In the middle of this binding site, on a loop, sits a tyrosine with an acidic neighbor two residues along. It offers a binder a broad aromatic face with negative charge close by. The target is a SUKH-3 domain-containing protein from a Clostridiaceae bacterium, and the binder is an 85-residue minibinder.

Target sequence: MNQNTINRLLYAGWHHNRKININSIKQKYNQIGLEMPNNVEQFLIEFGMIKIDAPDKKYYDVDFNPFKAIGDYFDSDYFRECLIEYGVNDMVYPIGEARQSNLIVLMTEQNVFYCFTDGCLVKVGDCIEDMLDCLVGECRKEEIILN

Starting design: MYNRRTVLQMQQDLEKYIAFLEEHGSDDDEELKEEMEELLEQLQEFDDRFPDDDDVDFSGSEQRYLSRVRKKVKRFAKIIVSMMR

In silico complex, binder last:
């Protein structure tokens, strides 16, 4: 990870070996019909409920809050139908929001990370570190997926 | 098939795009923001005609209207994402 990415994470409350209790997040997933995969679980244990603010407009915000990502309207069938239009057939799991809640942050069982709003799918990493450099460090280029 | 949750999701998307333009947009984006605001108002008026539950069956003409709205929302989404660096 780039040093700026690390510094923004540390300022937001992340640290090496961070672990949080995610039972309420798992319960929320079950309420909406999702069973949390192991890799999503491990991600959220370390990074869940961290909000990276952008107070000076130099960087954009990221909020790894699955409750916000799910909100009142998350419909797994709807998102699945949308993502199929972009060639994504893998199950996706809501892990947060980015860019003033304009994008939902999604994770697959294969550690592929997307940002999505209906009309635009953005691939932001194939691993946690690359996703964090893209979304938090803003030093790695995203890939916009057209349909 | 569009349902009540889809309509609410589109309203939320428009609200977020408008807020993004207010924070990060320029004077050149004012017409775009007005288009979004007009569509949001129309969609809110559409939604207000239905009861306060999620079980609403939209007619064929309502489904076609919502399909047109979604196309506009998708166009807005592409513009907004392109502006995020």

The tyrosine is Y73 of the target, and its acidic neighbor is D75. Around them lie Y78 and E85 on a helix, T117 and N102 on strands, and Y59, Q100 and D118 in loops. The binder covers this surface with helix 1 and helix 3. In the starting design, helix 1 runs past Y73 towards T117 and Q100, while helix 3 brings positive side chains to E85 and D118.

All the structures are computed models, and each effect on binding is read from a computed interface score, not from an experiment.

## Trial 1: L8R

Position 8 is on helix 1 of the binder, where L8 packs against Y73 of the target. What happens when this greasy side chain becomes a long, charged one?

Result: The design is predicted to bind better, so L8R joins the baseline. R8 still packs on Y73, and R70 of the binder gains a hydrogen bond to Y78. A polar side chain may suit this spot better than a greasy one, perhaps because water can still reach it.

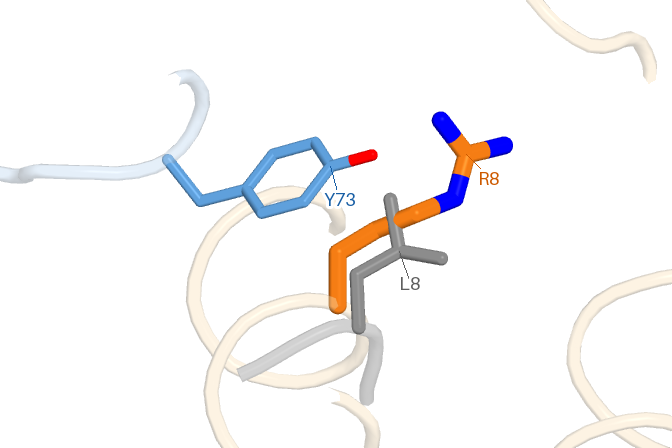
L8R beside Y73 of the target, with the old side chain in gray, the new one in orange and the target in blue. Dashes in these pictures mark polar contacts in a single prediction; some don't hold up in repeat predictions, and the text doesn't count them.

## Trial 2: R8V

R8 now lies against Y73. Would a small, greasy valine do as well in its place?

Result: R8V is predicted to be harmful, and the baseline stays as it was. V8 still touches Y73, but N3 loses its hydrogen bond to D75, R5 its packing on Y73, and T6 its packing on Y78. Q9 picks up Y78 instead. The likely reason is again polarity: valine offers none.

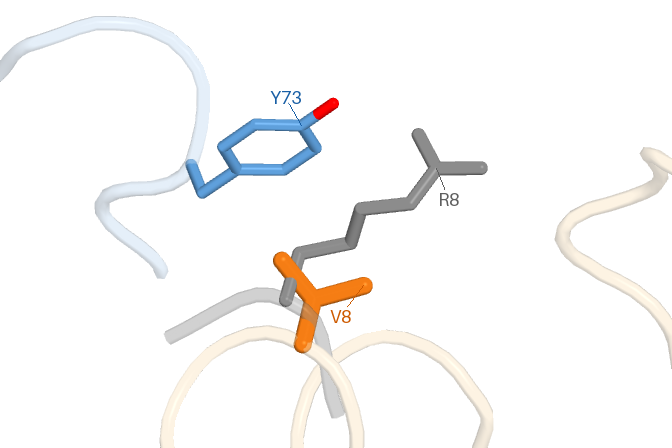
R8V beside Y73 of the target.

## Trial 3: R5Y, R8F, Y17H and R70S

Four substitutions arrive together. In the baseline, R5 packs on Y73 and D75 and forms a salt bridge with D75; R8 packs on Y73; Y17 packs on T117 and hydrogen-bonds to it; and R70, on helix 3, hydrogen-bonds to Y78 and pairs with E85 and D118. Can aromatic rings near Y73 make up for the lost charges?

Result: This design is predicted to bind far worse and is dropped. Y5 and F8 do pack on Y73, and H17 finds a hydrogen bond to N102, but S70 holds nothing steadily. Losing the positive charge opposite E85 and D118 could explain much of the drop, though four changes made at once cannot be separated.

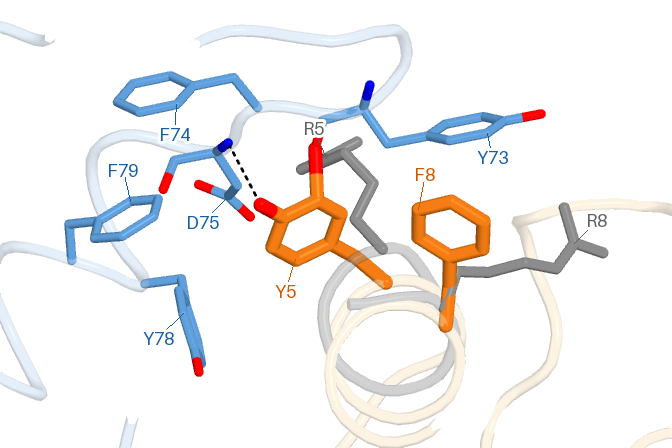
R5Y and R8F near Y73, F74, D75, Y78 and F79 of the target.

## Trial 4: M10W

M10 is on helix 1 and has no steady contact with the target. Does a large aromatic residue find something to hold there?

Result: Yes, according to the model: the design is predicted to bind better, and M10W is carried forward. W10 hydrogen-bonds to D118, and E23 gains a hydrogen bond to Q100, while K74 gives up its packing on D118. Tryptophan's side chain can hydrogen-bond to an acid, which methionine's does poorly, and that probably helps.

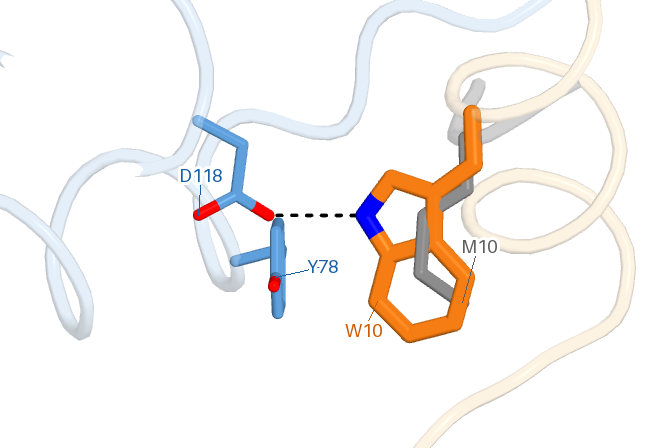
M10W near Y78 and D118 of the target.

## Trial 5: T6I

T6, near the start of helix 1, packs on Y78 of the target. Is a greasier, slightly larger side chain any better against that ring?

Result: T6I is predicted to be harmless, with no real change, and the baseline is kept. I6 packs on Y78 just as T6 did, while R5 loses its packing on D75. Both side chains are modest in size, which may be why they are interchangeable here.

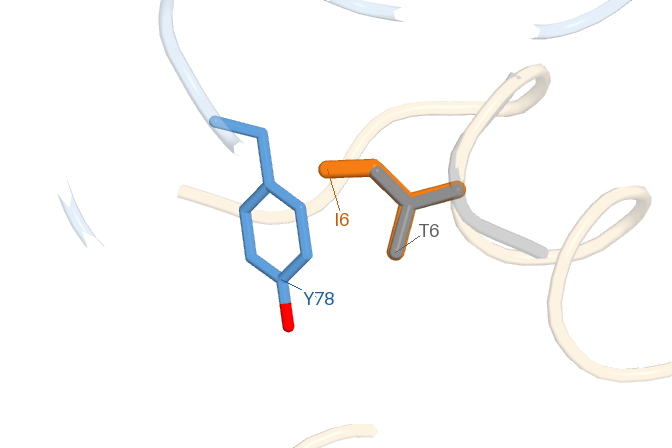
T6I beside Y78 of the target.

## Trial 6: R70E

R70 hydrogen-bonds to Y78 and forms salt bridges with E85 and D118. What if its charge is reversed?

Result: The design is predicted to bind far worse, and the substitution is rejected. The model no longer settles on a trustworthy placement for the binder, so there are no new contacts to read. Negative charge facing two acids should repel them, a likely cause given that this is the only change.

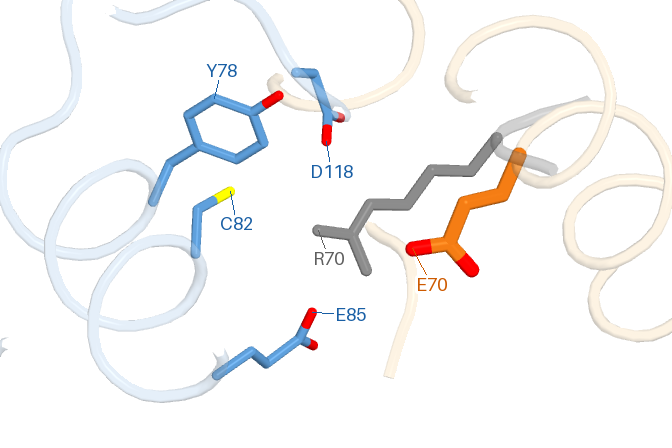
R70E near Y78, C82, E85 and D118 of the target.

## Trial 7: F20I

F20, further along helix 1, packs on Y59 of the target. Does the contact need an aromatic ring, or will any greasy side chain serve?

Result: F20I is predicted to be harmful, and F20 stays. I20 leaves Y59 and packs on Q100 and N102 instead, and E23 loses its hydrogen bond to Q100. Isoleucine has no flat ring to set against tyrosine, which may be what counts here.

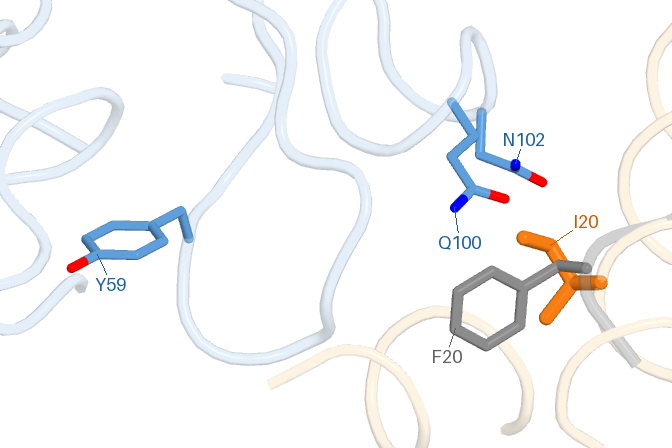
F20I near Y59, Q100 and N102 of the target.

## Trial 8: R8W, E23N, R70N and V81F

In the baseline, R8 packs on Y73, E23 hydrogen-bonds to Q100, R70 bonds with Y78, E85 and D118, and V81 on helix 3 packs on C120. Can two bigger aromatic residues pay for two lost charges?

Result: The design is predicted to bind far worse, so the baseline holds. The binder moves to a different pose, in which none of the four new residues keeps a steady contact. Asparagine at 70 cannot supply the positive charge that pairs with E85 and D118, one plausible factor among four.

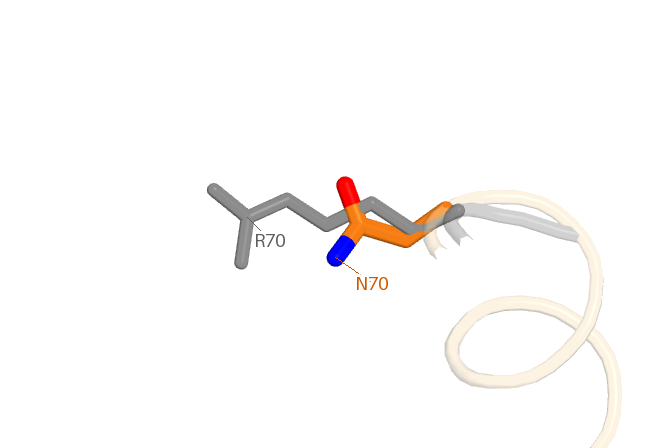
R70N, with the old binder laid onto the new pose; no target residue is close enough to be drawn.

## Trial 9: R8F, Q12M, E23D and I80S

R8 and Q12 both pack on Y73, E23 hydrogen-bonds to Q100, and I80 on helix 3 only grazes N102. Do greasier neighbors for Y73 help when the other two changes come along?

Result: Far weaker binding is predicted, and nothing is carried forward. Yet F8 and M12 still pack on Y73, D23 keeps its bond to Q100, and K16 gains contacts with N102. On the other side, Y2 and T6 lose Y78, and N3 loses D75. These contacts do not clearly explain so large a drop.

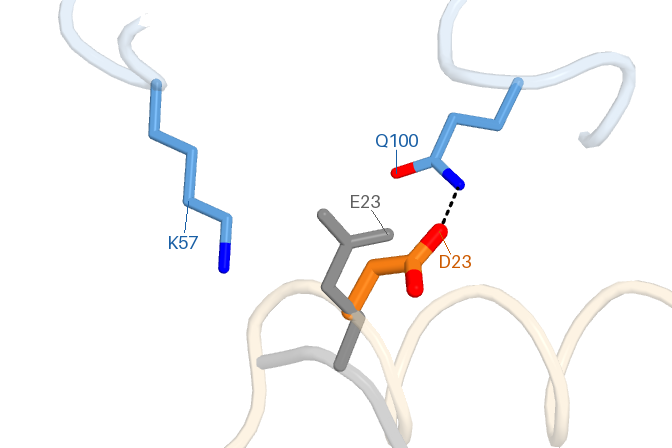
E23D near K57 and Q100 of the target.

## Trial 10: R5K

R5 packs on Y73 and D75 and forms a salt bridge with D75. Is lysine, with the same charge, an equal replacement?

Result: The substitution is predicted to be harmless, leaving binding about level and the baseline unchanged. K5 only brushes Y73, F74 and D75, with no firm salt bridge. The arginine's contacts, tidy as they look, may therefore add little.

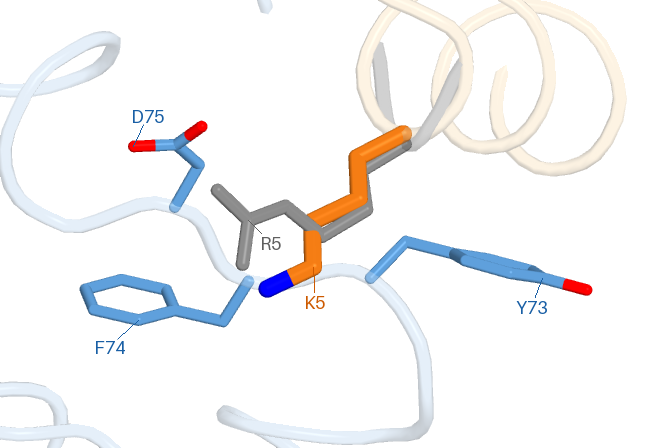
R5K near Y73, F74 and D75 of the target.

## Trial 11: N3K, R5F, E23N and M84Q

N3 hydrogen-bonds to D75, R5 pairs with D75 and packs on Y73, and E23 hydrogen-bonds to Q100. M84, near the end of helix 3, packs on Y59, R99 and N102, and its backbone hydrogen-bonds to Y59. How much does the design suffer if all four change?

Result: Hardly at all: the predicted binding is about the same, and the baseline stays. F5 still packs on Y73 and Q84 on Y59 and R99, but K3 barely meets D75 and N23 holds nothing. Elsewhere F20 gains Q100, K16 loses its bond to the S101 backbone, and H24 loses K58. Gains and losses may cancel within the group.

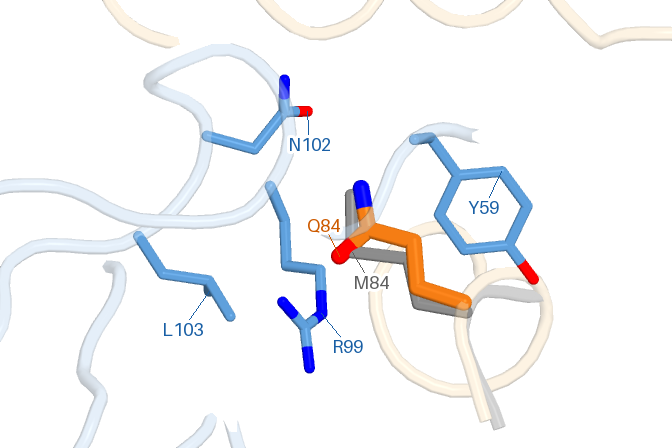
M84Q near Y59, R99, N102 and L103 of the target.

## Trial 12: E37Q

E37 is on helix 2, away from the target. Does removing its charge matter?

Result: E37Q is predicted to be harmless, and the baseline is retained. Neither E37 nor Q37 has a steady contact with the target, which fits the lack of effect.

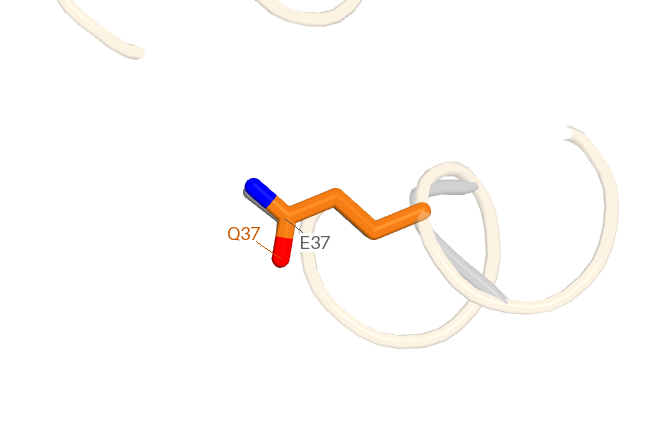
E37Q on helix 2, with no target residue close enough to be drawn.

## Trial 13: R5A, E23Q, H24Q and R70K

R5 holds Y73 and D75, and E23 hydrogen-bonds to Q100. H24 also hydrogen-bonds to Q100 and packs on K57, K58 and Y59, while R70 holds Y78, E85 and D118. Does lysine at 70 keep the binder in place while the other three are trimmed or neutralized?

Result: The design is predicted to bind far worse, and all four substitutions are set aside. The pose changes, and none of the new residues has a steady contact. Alanine is too short to replace arginine's reach, but the group does not show which change matters most.

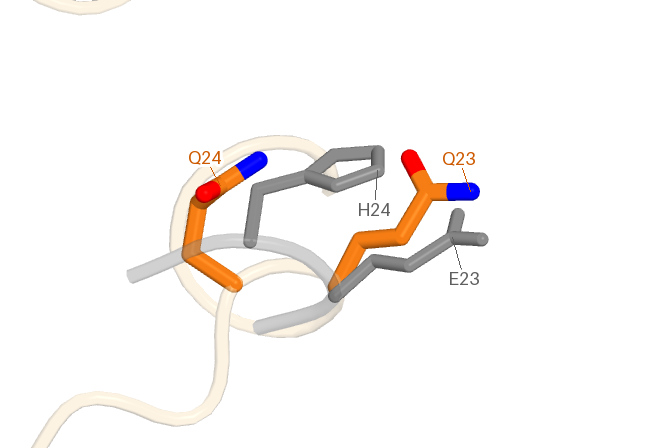
H24Q and E23Q, with the old binder laid onto the new pose; no target residue is close enough to be drawn.

## Trial 14: Y2P, R5K, R70N and K78Q

Y2, in the loop before helix 1, packs on Y78. R5 holds Y73 and D75, R70 holds Y78, E85 and D118, and K78 on helix 3 only skims G119 and C120. What does this mix of smaller and less charged side chains do?

Result: Binding is predicted to be worse, and the baseline remains. P2 and N70 make only faint contacts, although K5 packs on Y73, Q78 hydrogen-bonds to the G119 backbone, and the backbone of M1 hydrogen-bonds to E81. Lost positive charge at 70 is a reasonable suspect, but it is not isolated here.

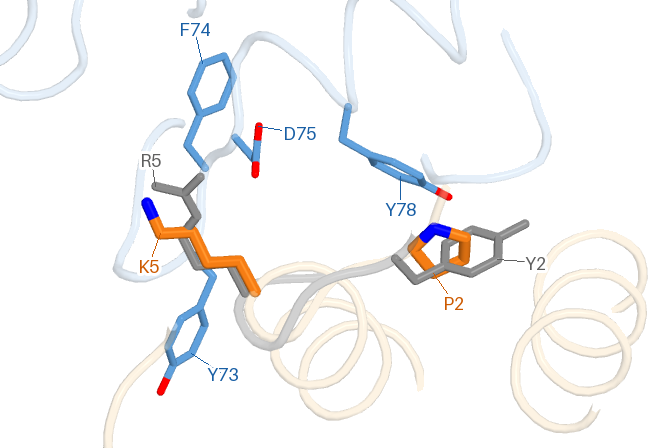
R5K and Y2P near Y73, F74, D75 and Y78 of the target.

## Trial 15: R8N

R8 packs on Y73. Does the position need a positive charge, or only a polar side chain?

Result: The design is predicted to bind about as well as before, so R8N is harmless and the baseline does not move. N8 also packs on Y73. Polarity seems to be enough, since asparagine carries no charge.

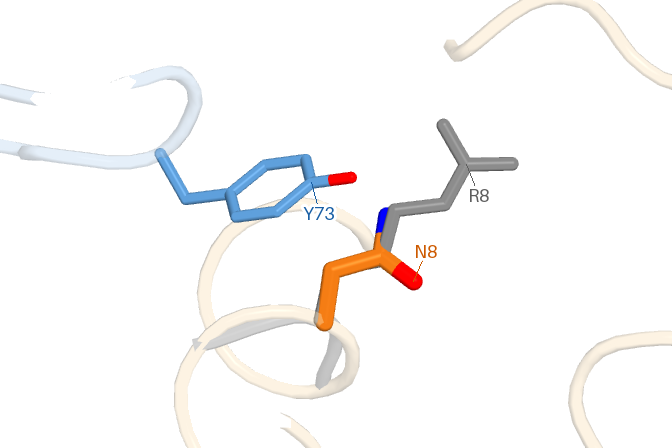
R8N beside Y73 of the target.

## Trial 16: R8W

Tryptophan could lay a large ring against Y73, where R8 packs now. Is ring against ring the better match?

Result: R8W is predicted to be harmful, and R8 is kept. W8 does pack on Y73, but Y2 loses Y78, R5 loses Y73, and R70 loses its hydrogen bond to Y78. The bulk of the new side chain may disturb its neighbors.

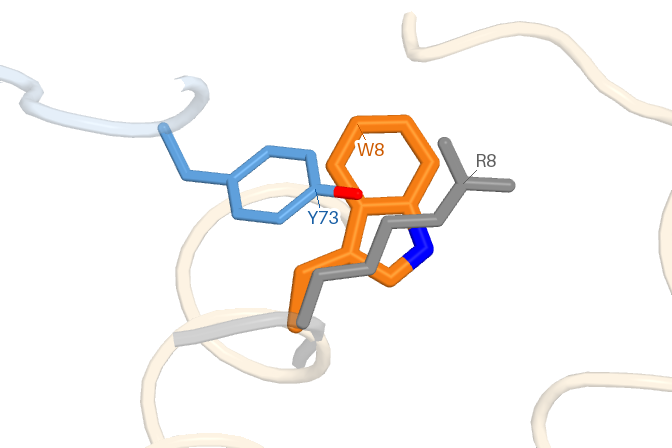
R8W beside Y73 of the target.

## Trial 17: T6I, D13W, H24F and K78R

T6 packs on Y78, and D13 on helix 1 barely reaches T117 and D118. H24 packs on K57, K58 and Y59 and hydrogen-bonds to Q100, while K78 skims G119 and C120. What do two new aromatic residues and a longer reach at 78 add up to?

Result: The design is predicted to bind better, and all four substitutions enter the baseline. W13 packs on F79, I104, F116, T117 and D118; F24 packs on K58, Y59 and Q100; R78 hydrogen-bonds to the G119 backbone; and I6 stays on Y78. K16 gains N102 but loses its salt bridge with E97 and its bond to the S101 backbone. The broad new contact of W13 is an attractive explanation, but the credit belongs to the group.

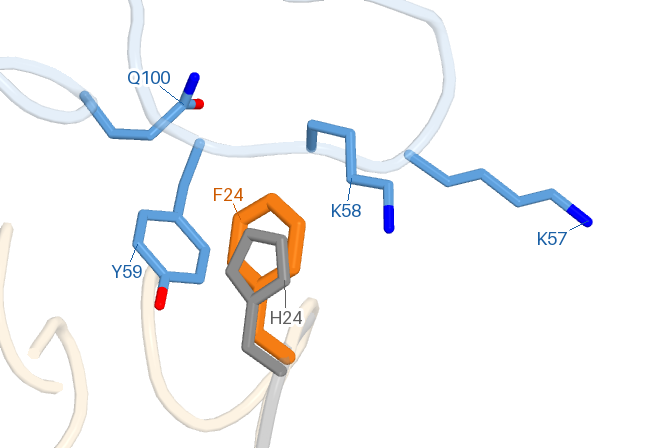
H24F near K57, K58, Y59 and Q100 of the target.

## Trial 18: Y2N, Q9E, K16D and Y17S

Y2 packs on Y78, Q9 lightly touches Y73, F74, F79 and I104, K16 packs on S101 and N102, and Y17 packs on and hydrogen-bonds to T117. Can helix 1 lose two tyrosines and gain two acids?

Result: Far worse binding is predicted, and the baseline stands. The model gives no reliable placement, so the new contacts cannot be read. Added negative charge on a site with several acids, along with two lost rings, may contribute, but nothing separates the four.

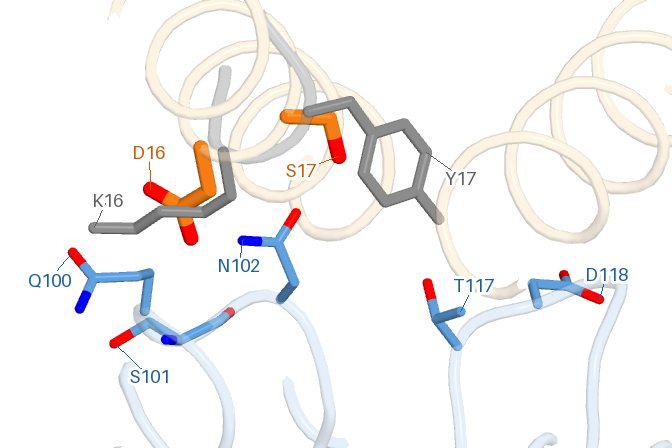
K16D and Y17S near Q100, S101, N102, T117 and D118 of the target, with the variant laid onto the earlier design's pose.

## Trial 19: R85Q

R85, the binder's last residue, forms a salt bridge with E142 and packs on I144, but lies close to K141, which has the same charge. Does a neutral side chain do better?

Result: R85Q is predicted to be harmless, with binding about the same, and the baseline keeps R85. Q85 hydrogen-bonds to E142 and still packs on I144. Losing the salt bridge may be offset by losing the clash of charge with K141.

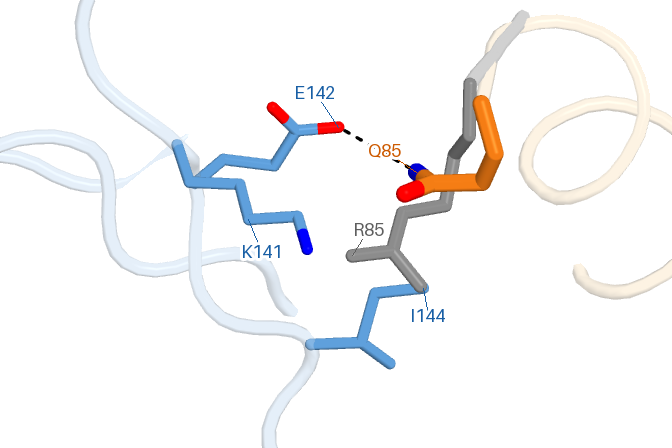
R85Q near K141, E142 and I144 of the target.

## The best design

The best design overall is the baseline set in trial 17, which carries T6I, L8R, M10W, D13W, H24F and K78R. It is predicted to bind far better than the starting design.

Final design: MYNRRIVRQWQQWLEKYIAFLEEFGSDDDEELKEEMEELLEQLQEFDDRFPDDDDVDFSGSEQRYLSRVRKKVKRFARIIVSMMR

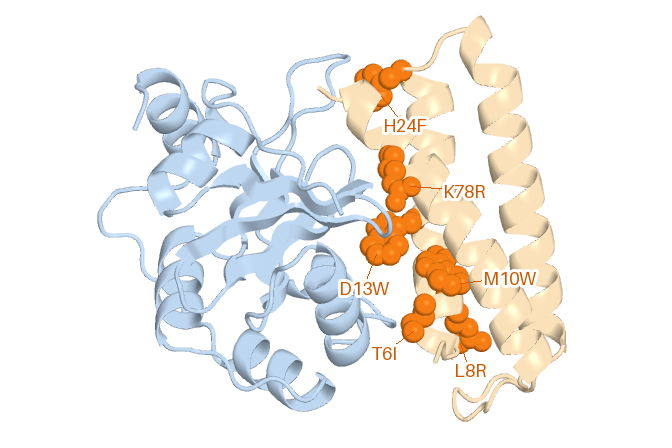
The whole final complex, with the target in pale blue, the binder in pale orange and the side chains that differ from the start as orange spheres.

## What this target wants from a binder

The predictions favor a positive side chain at binder position 70, facing E85 and D118 of the target. Reversing that charge is strongly harmful on its own. Serine, asparagine and lysine appear there only in groups that fail, so lysine in particular is not settled.

Next to Y73, position 8 favors polar side chains: arginine and asparagine do equally well, while leucine, valine and tryptophan do worse. A ring beside a ring is not automatically an improvement.

Aromatic residues earn their place elsewhere on helix 1. W10 reaches D118, and F20 suits Y59 better than isoleucine does. W13 and F24 spread over the strand residues and the Y59 loop, but they were tested only together, alongside I6 and R78. Y17 meets T117 in the best design, and both groups that replace it fail, which is a hint and not proof.

Some positions are forgiving. Position 5 accepts lysine despite its weaker contacts, position 6 takes threonine or isoleucine, and neutral side chains at 37 and 85 change little.

What to avoid, then, is acid opposite E85 and D118, and greasy or bulky side chains at position 8. Attractive contacts can also mislead, because several designs keep their packing on Y73 and are still predicted to bind worse.